Scientist: The target is a DUF86 domain-containing protein from Hydrogenimonas thermophila: MIKQKFLQDKELLIKQLRWIEISYEECKKIGIKDNYTIDEFGKFETLCSRYSRGIDFLIRKIFRTIDAYEFENQGTLIDVVNSAHKRGLIDNIDELRIMKDIKNTIVYEYIEDELVDVFEEVLKYCEVLIKIIKNTLGYMENMK

The starting minibinder is: MLTKEEKIEKLAERFKVFMIKNLGMSSNASIEQVVNYMKLVMAFYDDFIEEKADELDEEAIKELNELKKEYEEIKKQ

Predicted structure:
């Protein structure tokens, strides 16, 4: 078990959280509108990207790193997410499903008029993502 | 008439039978554990199918697709 990899992944998660929060606060200030300037749309686009990458980083890297550090079998994606839920990192499986569905929708609706329909949902579920990341960092801080 | 939660639990009992038969789930799993696992499978369905492709034959995949369809119908209510 490599403790250095665990600490590197924790530091990367801290950095991702900071960038997600920056984009989240910027987009909250812009708010949900019918029309966006090029700069405003770009900020929401960045939020969508950071949201999507944050979810993937948690599920495909961080939750697996936690499992490995605790000498758990690194099973399927489902097994890894189930373990994260049991650890209390994810409070609500139904919200996690919605977060993932929004992520998939972002890929399909990258046309300016249709992508704006996703912005409200991304803002809403970015709060959930931030909470999961903070729970995960708190858990990682308590691991020895 | 069953509540949404009762319909989910009945579906989870069928899902448990499927998992025991095809993928070796423990018969001792509680209904709560099975419901939670089923929700994860349904939320990450494509990943689950991809990860279990070598263990599920064509008939098992058809059965799982029907379970997913019923799950989605219950969620719409």
């Amino acid at each position: 078990m490599i403790k250095q990899k665990f600490l590197q992944d924790k530091e990367l998660l801290i950095k991702q959280l900071r960038w997600i929060e920056i984009s989240y606060e910027e987009c909250k200030k812009i708010g949900i509108k019918d029309n966006y300037t090029i700069d405003e749309f770009g900020k929401f686009e960045t939020l969508c990207s950071r949201y999507s990458r944050g979810i993937d980083f948690l599920i495909r890297k961080i939750f697996r790193t936690i499992d490995a550090y605790e000498f758990e079998n690194q099973g399927t994606l489902i097994d890894v997410v189930n373990s994260a839920h049991k650890r209390g990192l994810i409070d609500n499986i139904d919200e996690l499903r919605i977060m993932k569905d929004i992520k998939n929708t972002i890929v399909y609706e990258y046309i300016e008029d249709e992508l704006v329909d996703v912005f409200e949902e991304v803002l809403k579920y970015c709060e959930v993502l931030i909470k999961i990341i903070k729970n995960t960092l708190g858990y990682m801080e308590n691991m020895k | 008439m069953l509540t949404k939660e009762e319909k989910i639990e009945k579906l989870a009992e069928r899902f448990k039978v499927f998992m025991i038969k095809n993928l070796g789930m423990s018969s001792n799993a509680s209904i709560e554990q099975v419901v939670n696992y089923m929700k994860l499978v349904m939320a990450f369905y494509d990943d689950f199918i991809e990860e279990k492709a070598d263990e599920l034959d064509e008939e098992a995949i058809k059965e799982l697709n029907e379970l997913k369809k019923e799950y989605e119908e219950i969620k719409k209510q």

Colleague: All structures and binding outcomes here are computed predictions, not measurements.

Scientist: Does E51D reduce binding to the target?

Colleague: Yes, it is predicted to. E51, in the binder's third helix, rests against target T76 and L77 and hydrogen-bonds to the L77 backbone. The mutant has no reliable bound structure. Aspartate keeps the charge but is one carbon shorter, so it may not reach that backbone.

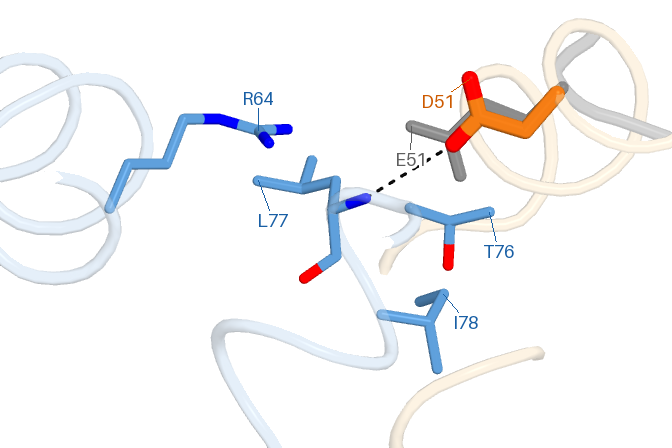
E51D near target T76 and L77, with the old side chain gray, the new one orange and target residues blue. Throughout, dashed lines are the polar contacts of just the one model drawn; a bond that most other predictions lack is treated as absent in the text.

Scientist: Does the A43Q mutant outperform the parent?

Colleague: No, it underperforms in the predictions. Binder A43, in helix 2, touches target R97 and makes a backbone hydrogen bond to K100. Glutamine leaves the docking uncertain, perhaps because its polar amide fits poorly there.

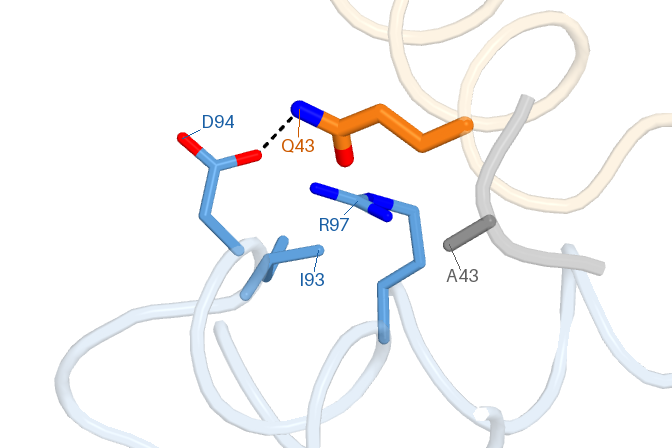
A43Q with target I93, D94 and R97.

Scientist: Could N36L+E55K+E72Q weaken the interaction?

Colleague: Yes, it likely does, and no convincing complex emerges. In the parent, N36 in helix 2 touches target I93, E55 in helix 3 has no lasting contact, and E72 in helix 4 forms a salt bridge with target R97. Losing that bridge could matter, but the three mutations are confounded.

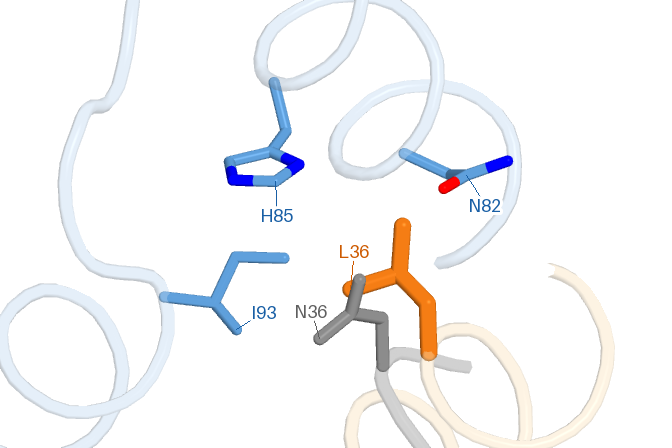
N36L with target N82, H85 and I93.

Scientist: Would E72Q alone bind less well than the parent?

Colleague: Yes, less well in the model, with no dependable placement. Glutamine has nearly glutamate's shape but no charge, which suggests that the attraction to target R97 matters. This mutation could also account for the preceding result.

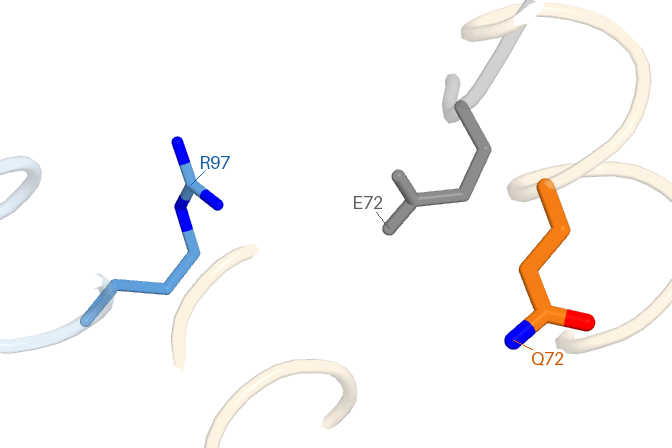
E72Q with target R97.

Scientist: Would binding be better or worse after K39W+F44M+K52Y?

Colleague: Worse, the predictions suggest. Binder K39, in helix 2, lies against target I93 and pairs with D94. Binder F44, in the following loop, nestles among target I59, L77, I78, L96 and K100, while K52 in helix 3 only grazes T76. The mutant sheds a salt bridge and a well-packed ring together, and either might explain its unresolved binding position.

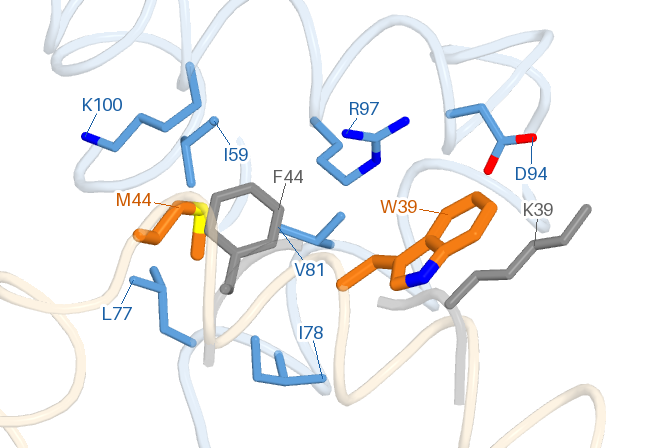
F44M and K39W with target residues including I59, L77, I78 and D94.

Scientist: How does L40A+E51F+E72K change affinity?

Colleague: It probably lowers it, and the modelled complex becomes unreliable. Binder L40, in helix 2, contacts target V81, N82 and I93, and alanine would fill less of that space. F51 cannot make glutamate's hydrogen bond, and K72 would put a positive charge by target R97. None can be singled out.

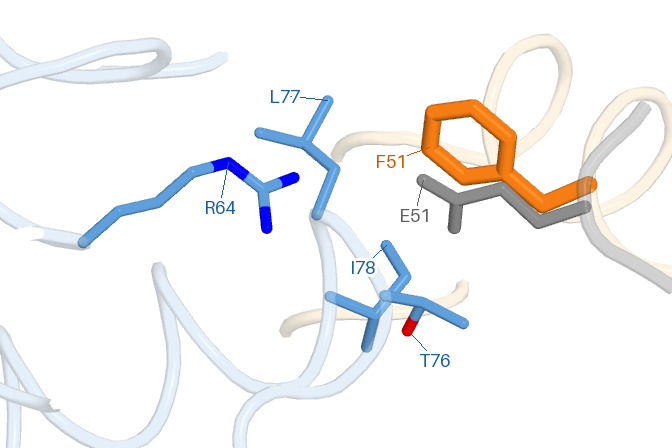
E51F with target R64, T76, L77 and I78.

Scientist: Does E51L reduce binding?

Colleague: Yes, a reduction is expected, again without a settled complex. Leucine could in principle pack against target T76 and L77, but its side chain cannot hydrogen-bond. Together with E51D, this suggests a need for both reach and a polar tip.

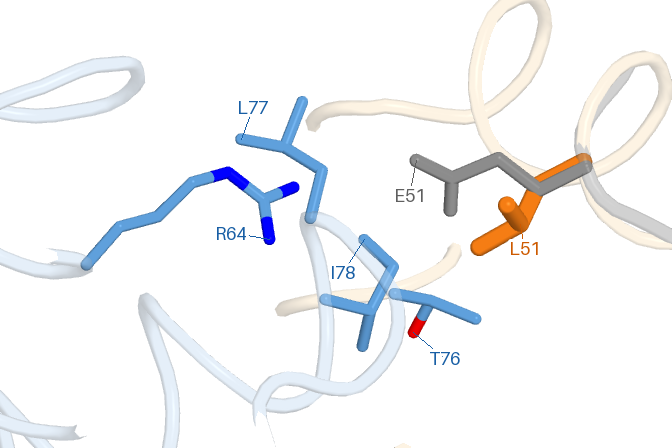
E51L laid onto the parent's pose, with target R64, T76, L77 and I78.

Scientist: Does N36G outperform the parent?

Colleague: No, its predicted binding is poorer and its placement uncertain. Glycine removes the side chain that touches target I93, and its flexibility may also loosen the binder's second helix.

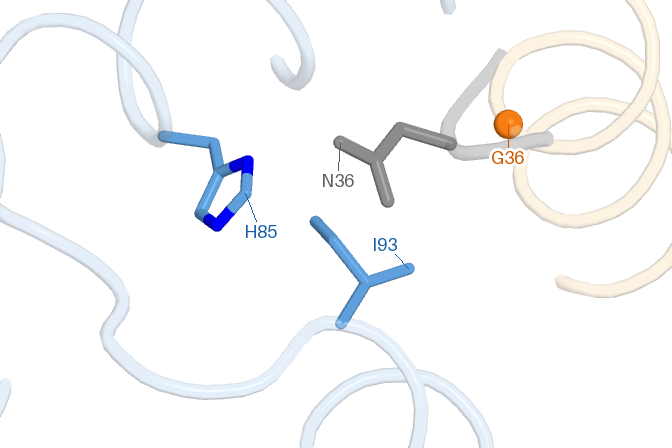
N36G with target H85 and I93.

Scientist: Could L40I+V41A+N65K weaken the interaction?

Colleague: Unlikely; it is predicted to strengthen it greatly. Binder I40 keeps leucine's contacts with target V81, N82 and I93 and adds I78. Position 41 only brushes target I78 before and after, and position 65, in helix 4, stays without a steady partner. Elsewhere, binder N36 gains target H85 and F44 gains V81, although binder K68 now sits near the like-charged target R97. Isoleucine's branching may fit this largely hydrophobic patch better, but no mutant isolates it. All three mutations carry forward in the new parent.

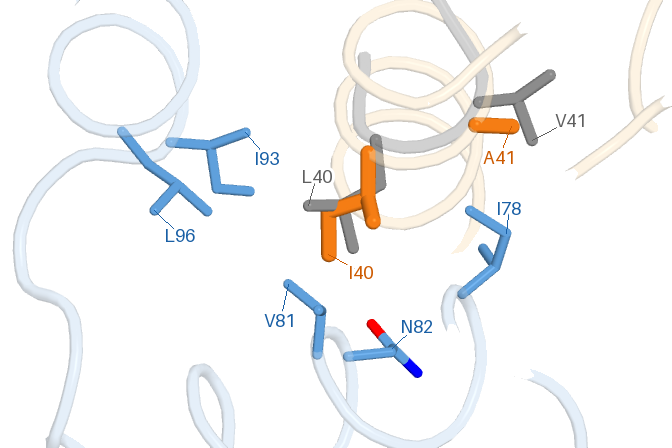
L40I and V41A with target I78, V81, N82, I93 and L96.

Scientist: Would F44E bind less well than this parent?

Colleague: Yes, far less well by prediction, with no credible docking. The binder's ring is surrounded by target I59, L77, I78, V81, L96 and K100. Even with that lysine nearby, burying a carboxylate among so many hydrophobic side chains is probably costly.

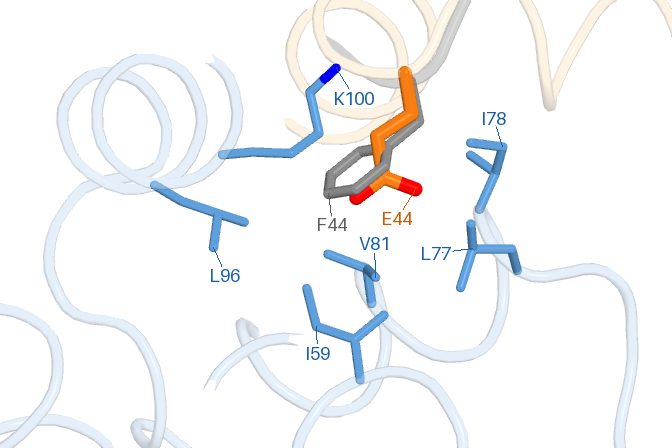
F44E laid onto the parent's pose, with target I59, L77, I78, V81, L96 and K100.

Scientist: Would binding be better or worse after N36W?

Colleague: Much worse, according to the model. Binder N36 now touches both target H85 and I93, whereas the tryptophan mutant finds no clear bound arrangement. Its double ring may be too bulky there.

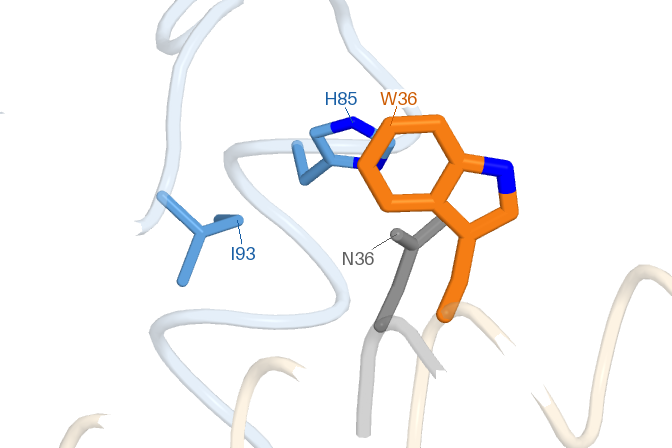
N36W with target H85 and I93.

Scientist: How does I40K change affinity?

Colleague: It probably lowers it sharply, leaving the predicted complex ill-defined. Binder I40 lies against target I78, V81, N82 and I93. Lysine would bring a charge into this patch, where none of those residues can balance it.

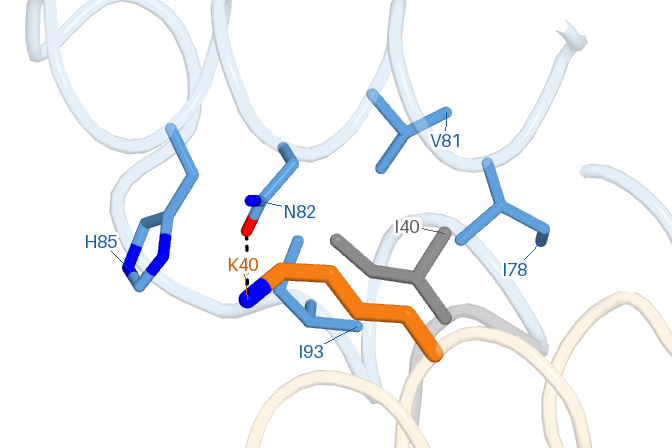
I40K with target I78, V81, N82, H85 and I93.

Scientist: Does M42I+F48I+K68Y reduce binding?

Colleague: Yes, computed binding falls. Binder position 42, in helix 2, still just skims target R97, and I48, in helix 3, contacts target I78 as phenylalanine does. Y68, in helix 4, removes the charge clash with R97 but scarcely touches it. Binder L23 gains target I78, and binder D46 and D47 gain salt bridges to K100. However, binder N36 loses target H85, F44 loses I78, and A43 loses its backbone bond to K100. Those losses may outweigh the gains, though which mutation causes them is unclear.

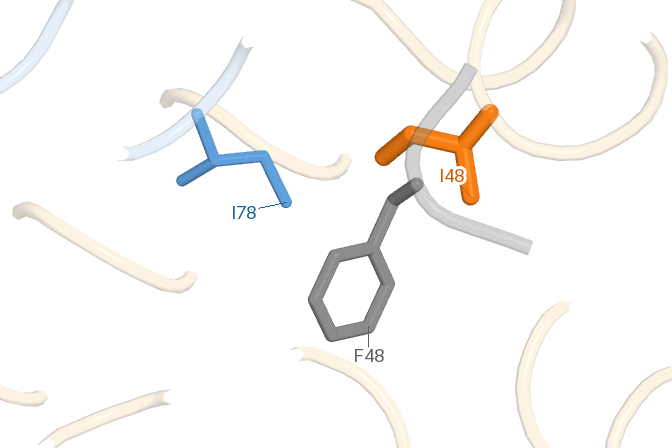
F48I with target I78.

Scientist: Does E51I outperform the parent?

Colleague: No, it is predicted to underperform by a wide margin, with no trustworthy complex. Like leucine, isoleucine cannot supply the hydrogen bond to the backbone of target L77. Every replacement tried here plausibly sacrifices that bond.

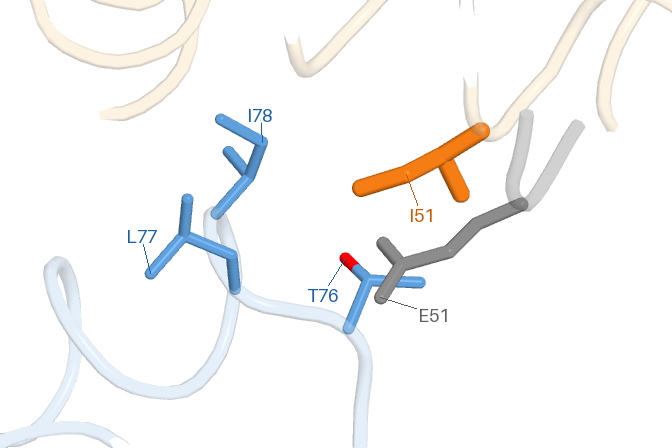
E51I with target T76, L77 and I78.

Scientist: Could N36V weaken the interaction?

Colleague: Unlikely; the predictions say it should strengthen it. Binder V36 keeps target H85 but lets go of I93, while binder K39 gains packing against target D94. These contacts alone don't explain the improvement. Given glycine and tryptophan, a compact side chain may suit the site, and the leucine mutant is inconclusive because it also carries E72Q. V36 joins the parent.

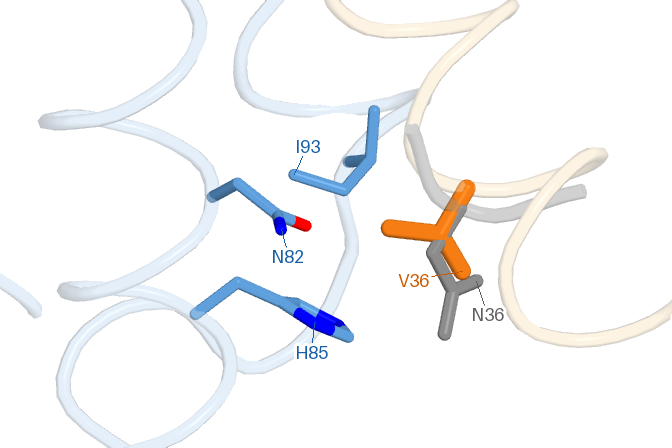
N36V with target N82, H85 and I93.

Scientist: Would A43I bind less well than the parent?

Colleague: No, it is expected to bind better. Binder I43 retains alanine's contact with target R97 and the backbone bond to K100, and adds packing against L96 and K100. Binder K39 loses its extra packing on target D94, and binder K68 no longer sits close to R97. Isoleucine probably covers the leucine and the hydrocarbon stems of the basic residues, a job less suited to polar glutamine, though that mutant has a different parent. I43 is kept.

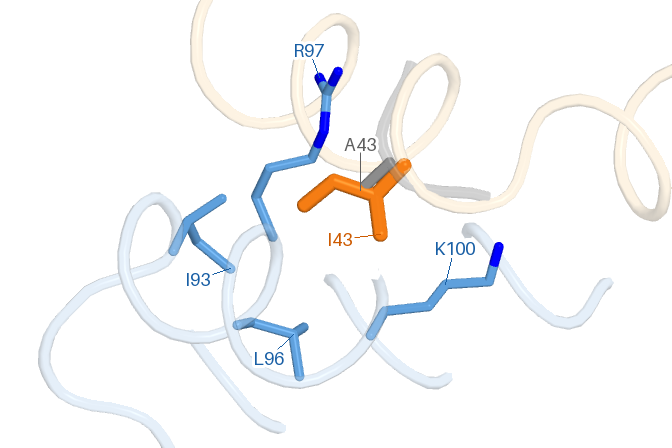
A43I with target I93, L96, R97 and K100.

Scientist: Which design comes out best overall?

Colleague: The one carrying N36V+L40I+V41A+A43I+N65K. It is predicted to bind far better than the start, with a confidently modelled interface. Its sequence is: MLTKEEKIEKLAERFKVFMIKNLGMSSNASIEQVVVYMKIAMIFYDDFIEEKADELDEEAIKELKELKKEYEEIKKQ

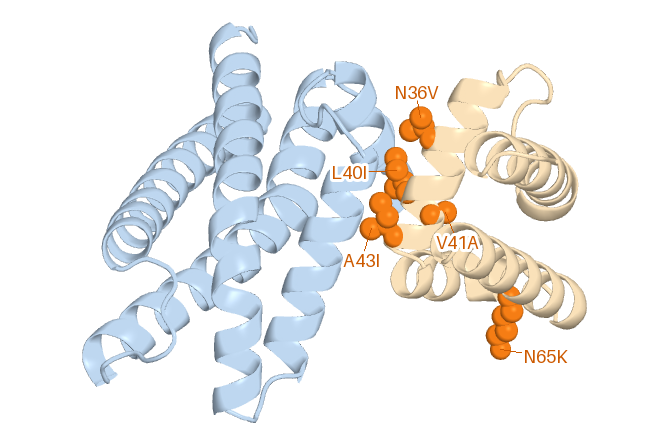
The final complex, with the target pale blue, the binder pale orange and side chains that differ from the start as orange spheres.

Scientist: What does this target want from a binder?

Colleague: The predictions favor a hydrophobic center on helix 2 and the following loop. Binder I40 covers target I78, V81, N82 and I93, I43 covers L96, R97 and K100, and the F44 ring sits among I59, L77, I78, V81, L96 and K100. Compact V36 meets target H85, while the binder's aromatic Y37 and F48 flank target I78, with Y37 also hydrogen-bonding to D79.

Around that center, they favor complementary charges: binder K39 with target D94, D47 with R60, and E72 with R97. Binder E51 needs glutamate's length and polar tip, it seems, to reach the target's L77 backbone, and in the final design it also pairs with R64.

They disfavor charges at binder positions 40 and 44, glycine or tryptophan at 36, glutamine at 43, a shorter or hydrophobic residue at 51, and loss of the negative charge at 72.